User: The target is a TfoX N-terminal domain-containing protein from Bacteroidota: MAVSKDFLNYVLDQLSSWEGIYTKRMFGGVALFQDGLAFAMIAFNVVYLKVDESNIDKFIAQGSTPLKPFKSDEIVKSFYSVPPDVFENSDEFIVWAKESFEIQIKRNQNK

The starting design is a 63-residue minibinder: MDILELYKKLRKLVKKKIKNAKSPILKKEYKELYKEVEEKIKNPELRSAKEKELVEDFIKKFQ

Folding the sequences together gives this model.
């Protein structure tokens, strides 16, 4: 697996004040779920958050890149890497992660 | 399209990727994905309708 146990544990620790998060190994990486909705992916020891037009600009402004789940040029445009300074600040990381969760809530409700 | 049909569509696309993969590392990665998708198809308890959006994102990737 392209995700080390130590890195996964670190990501979960950074999110630990947000209760209810669980993980599933999916698509060659690890998906993070809240209330059944995937808001994040981990691949190659990088954490990615779900984006849409509401939040993508701040990711791009900080040099984030889209999820690349395989050793190919293929990318998943709907997930972007979390900037290192955001990831290392658990309060800020949780703010960004909850925004990604809200995207998935709206998407699931609106069909 | 329900979640089972989405996983079946993904399986078909991944099978093509395995056949066309140019590197042994990439071929192995796609084979591991294929196995995962097979388990999702065979075992209803391993899949949830709430996963549709994530599966759709990956289907777009492989089309």

Where do they meet?

Expert: The binder's three helices gather around target M26, F27 and F70, with target K24, K50, E74 and R107 offering charged partners. All structures and binding effects here are inferred by computation, not measured.

User: What does the binder variant K40E/F58I do?

Expert: K40 sits near the like-charged target K24, and F58 rests against target F27, P69 and V76. Predicted binding is reduced. No reliable complex emerges; losing the aromatic ring may outweigh any charge relief, but the mutations are not separated.

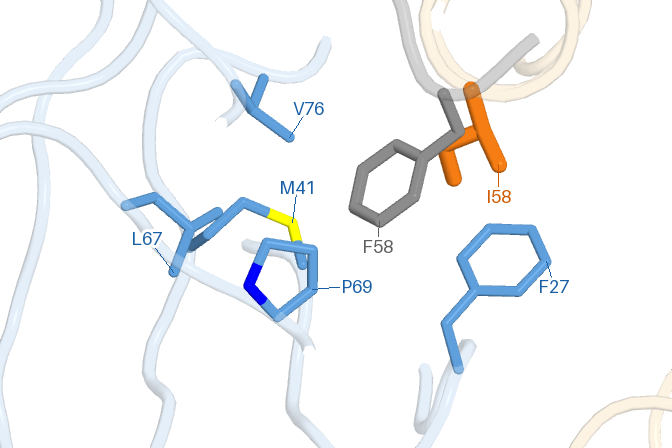
F58I beside target F27, P69 and V76, with the old side chain gray, the new one orange and target residues blue. Here and below, any dashes link polar atoms that lie close in one sampled model; the discussion ignores those that don't recur across predictions.

User: And E36R/K61R?

Expert: E36 touches target M26 and hydrogen-bonds to the target's F27 backbone; K61 lies along target E74, I75 and V76, pairing with the glutamate. The variant is predicted to bind more weakly. Its placement is uncertain, leaving the cause open.

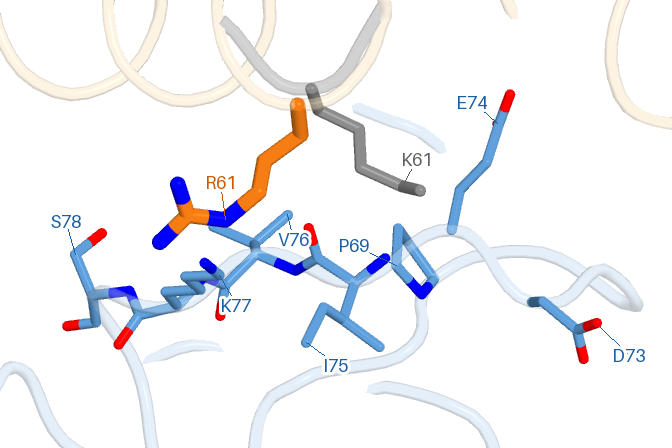
K61R, overlaid on the earlier pose, near target E74, I75 and V76.

User: What about L54A/E56K?

Expert: In helix 3, L54 nestles among target M26, F27, A38, M41 and F79, while E56 grazes target R107. The predicted effect is negative. There is no dependable pose, though alanine plausibly leaves that hydrophobic pocket underfilled.

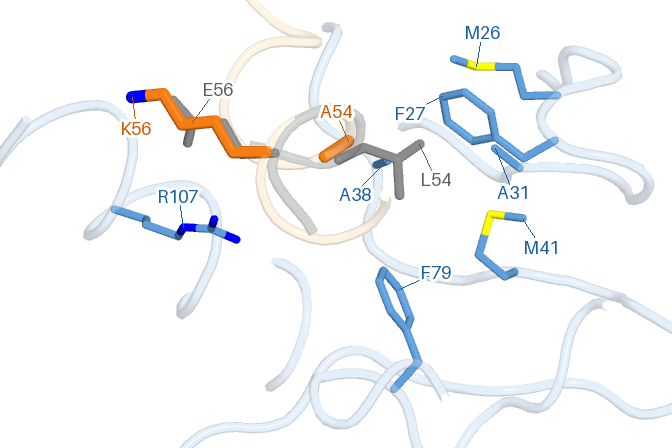
L54A/E56K, overlaid on the earlier pose, near target M26, F27, F79 and R107.

User: How does L26F/D57L fare?

Expert: L26 contacts target S72; D57 forms salt bridges with target K50 and R107 and a hydrogen bond with target S78. The variant is inferior by the score and cannot be placed confidently. Leucine's inability to hydrogen-bond through its side chain may contribute.

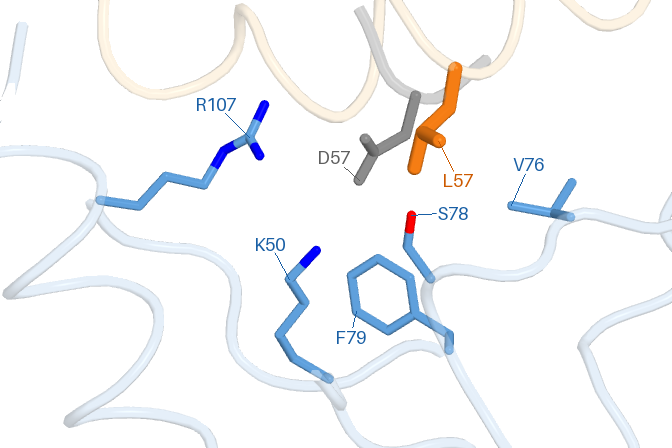
D57L beside target K50, S78 and R107.

User: And E53S alone?

Expert: E53 leans on target R107, with a backbone hydrogen bond to it. Predicted binding is essentially unchanged, so the start remains the incumbent. Serine hydrogen-bonds to target Q104 and R107, suggesting that a short polar residue can stand in.

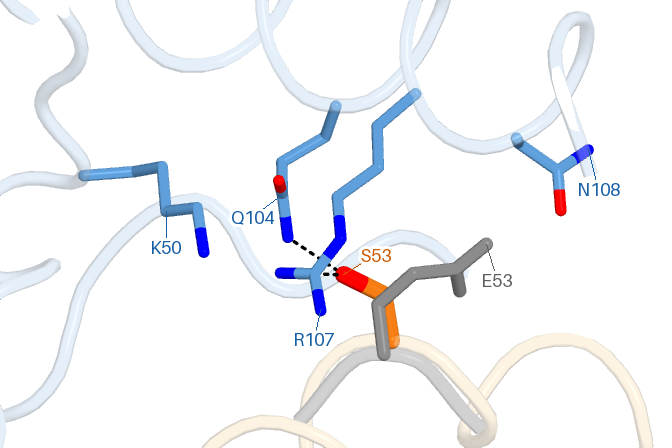
E53S beside target Q104 and R107.

User: What happens with K17H/L54R?

Expert: K17, in helix 1, pairs with target E74, and L54 fills the hydrophobic pocket. The modelled interaction gets weaker, with no trustworthy pose. Burying arginine's charge is a likely cost, though K17H could also matter.

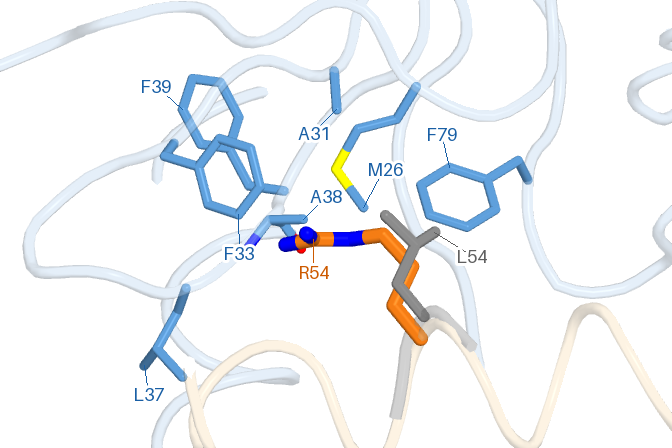
L54R, overlaid on the earlier pose, near target M26, A38 and F79.

User: And I25E/K50G?

Expert: I25 brushes target K71; binder K50 lies against target G36 and L37 and hydrogen-bonds to the target's D35 backbone. Predicted binding is greatly improved, making this the incumbent. Both new residues make only glancing contact. Removing the lysine may let helix 3 settle more comfortably, but neither mutation is tested alone.

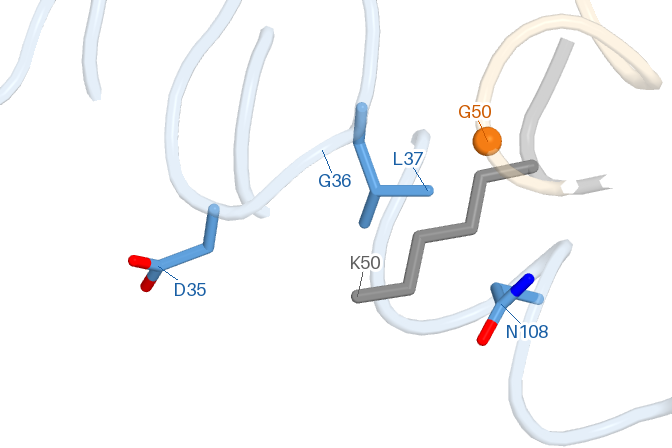
K50G beside target D35, G36 and L37.

User: What does E32W/V55M do on that background?

Expert: E32 has no steady target partner, and V55 just reaches target F27. The predicted effect is negative. Tryptophan skims target R25 and G28, while methionine presses on target F27, which loses binder Y7. The added bulk may disturb the existing fit.

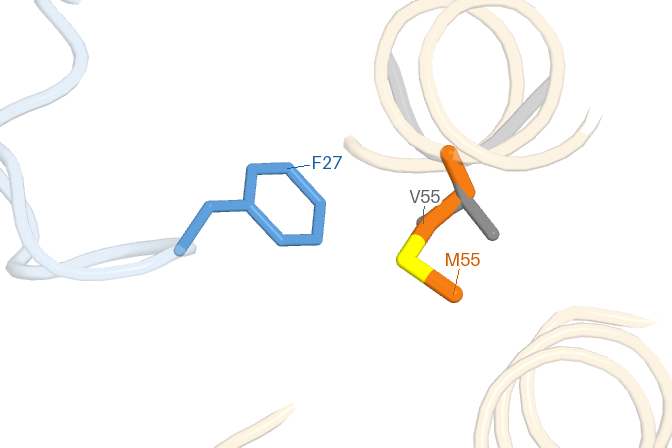
V55M beside target F27.

User: And E36I/G50N?

Expert: E36 holds target M26 and F27, while G50 lightly meets target F33 and G36 through A38. This variant is predicted to bind far more weakly. Its geometry is unresolved; asparagine may crowd the space glycine leaves, or branched isoleucine may fit poorly.

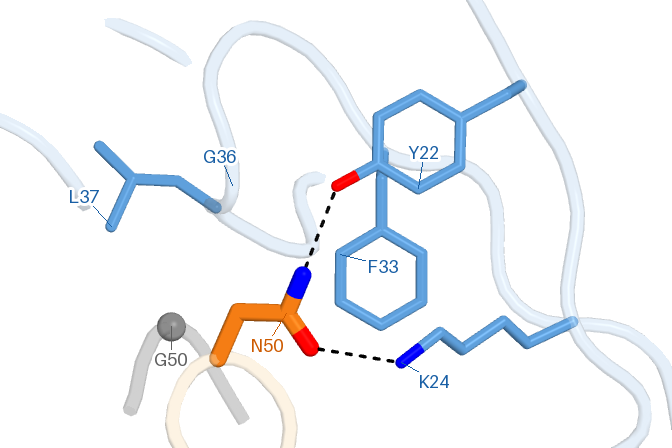
G50N beside target F33, G36 and L37.

User: How about K17Y/E53Y?

Expert: K17 bridges to target E74, and E53 rests on target R107 and N108. The score is about level, so the incumbent stays. Binder Y17 touches target E74, and binder Y53 adds target L37 and a hydrogen bond to target N108. Losing the salt bridges from binder K17 to target E74 and binder E56 to target K111 may offset this.

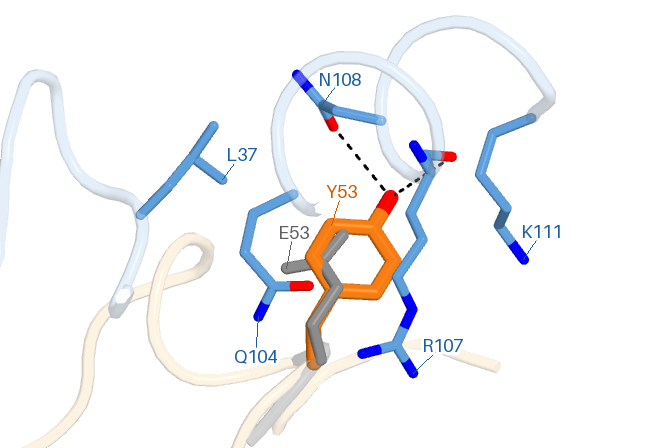
E53Y beside target L37, R107 and N108.

User: And S48D/E53D?

Expert: S48, in the loop before helix 3, scarcely reaches target K24; E53 lies against target R107 and N108. The modelled interaction gets stronger, and both mutations carry forward. Binder D48 pairs with target K24, while binder D53 pairs with target R107 and K111 and hydrogen-bonds to target Q104 and N108. Better charge matching probably helps, at either site or both.

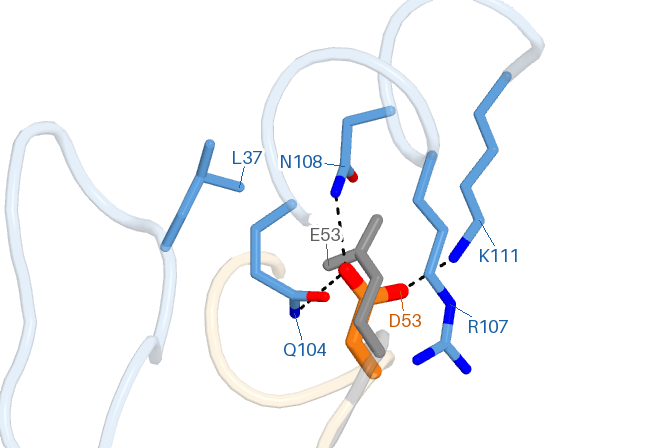
E53D beside target Q104, R107, N108 and K111.

User: What of I3S/Y7F?

Expert: In helix 1, I3 makes no lasting target contact, and Y7 touches target F27. Predicted binding is sharply reduced. Phenylalanine keeps that contact, so the interface offers little explanation. Either mutation might unsettle the binder's own fold.

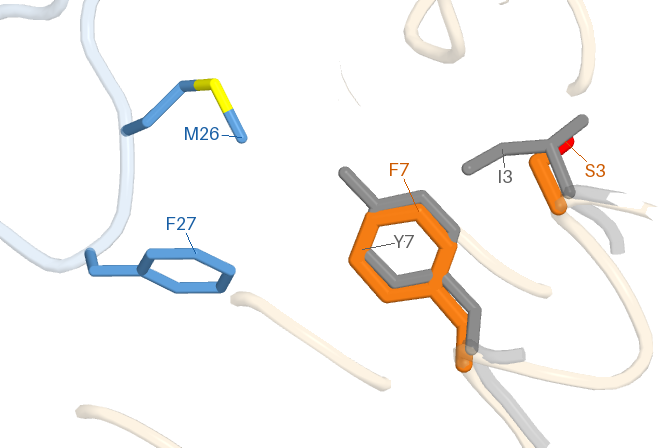
I3S/Y7F with target M26 and F27.

User: And K61A alone?

Expert: K61 spans target P69, F70, I75 and V76 and forms a salt bridge with target E74. The variant is superior by the score and becomes the incumbent. Alanine touches only target V76, but binder K17 and Y30 now press against target E74, and Y30 hydrogen-bonds to target S72. Trimming the side chain may let this target loop settle against them.

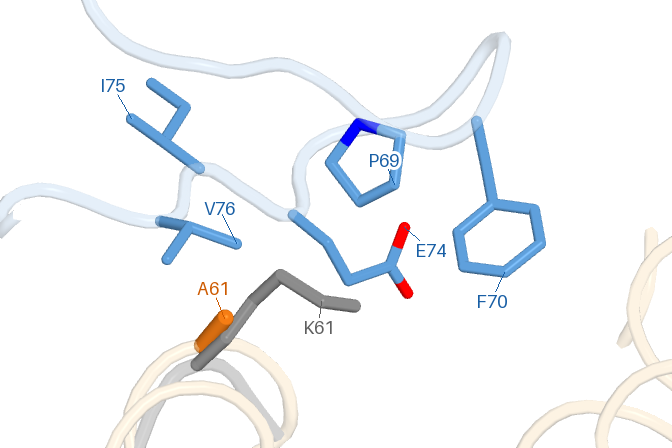
K61A beside target P69, F70, E74 and V76.

User: What does D53E/A61M do?

Expert: D53 bonds with target Q104, R107 and N108, and A61 touches target V76. Predicted binding is about the same, and the incumbent holds. Methionine covers more of the target loop, but glutamate loses the polar bonds and binder Y30 releases target S72. Gains and losses may cancel.

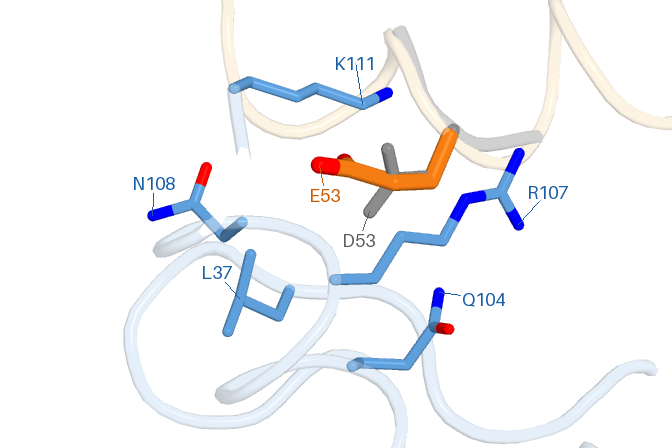
D53E beside target Q104, R107 and N108.

User: And E36Y/D57W?

Expert: E36 contacts target M26 and F27; D57 bonds with target K50, S78 and R107. The predicted effect is roughly neutral, so neither is kept. Tyrosine preserves the glutamate's contacts. Tryptophan retains the hydrogen bond to target S78 and lies against target K50, F79 and Q104, perhaps compensating for the lost salt bridges.

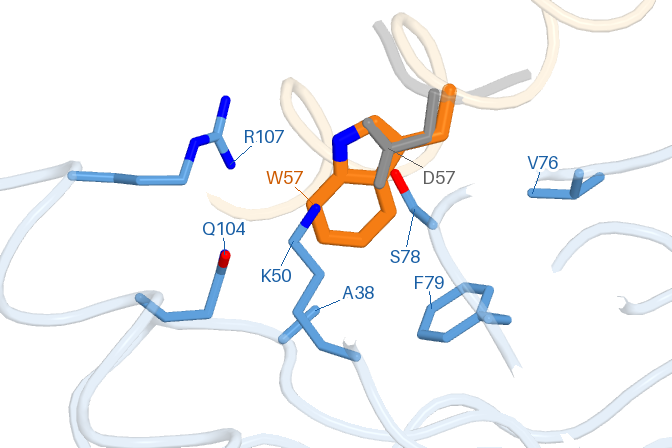
D57W beside target K50, S78, F79 and Q104.

User: How about E29Q?

Expert: E29, in helix 2, rests on target F70. The modelled interaction is much the same, leaving the incumbent in place. Glutamine makes the same contact, so the charge appears dispensable.

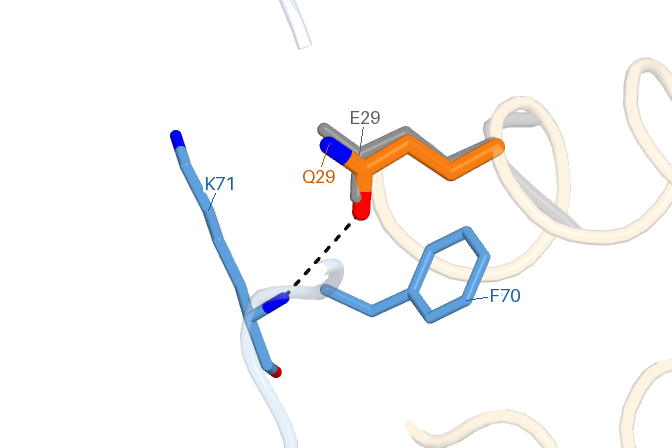
E29Q beside target F70 and K71.

User: Which design is best overall?

Expert: The one carrying I25E/S48D/K50G/E53D/K61A, which has a confidently modelled interface and is predicted to bind far more tightly than the start: MDILELYKKLRKLVKKKIKNAKSPELKKEYKELYKEVEEKIKNPELRDAGEKDLVEDFIKAFQ

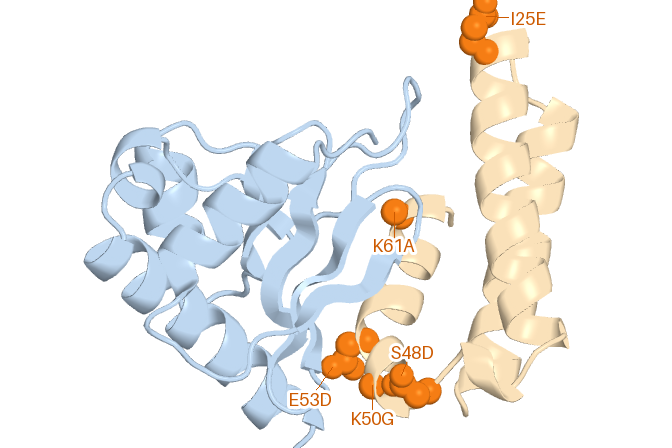
The final complex, with the target pale blue, the binder pale orange and the mutated side chains as orange spheres.

User: What does this target want from a binder?

Expert: The predictions favor hydrophobic cover over target M26, F27 and F70, supplied by binder Y7, L10, Y30, L33, L54, F58 and F62. Around it, they favor complementary charges: binder D48 and E51 facing target K24, binder D53 facing target R107, and binder K17 facing target E74. Binder position 57 appears to suit a side chain that hydrogen-bonds to target S78, and the best design has small residues at binder 50 and 61.

They disfavor shrinking or charging binder L54, replacing the ring of F58, adding bulk at 32 and 55, and altering I3 and Y7, although each warning comes from paired mutations. Extra contacts alone do not reliably improve predicted binding.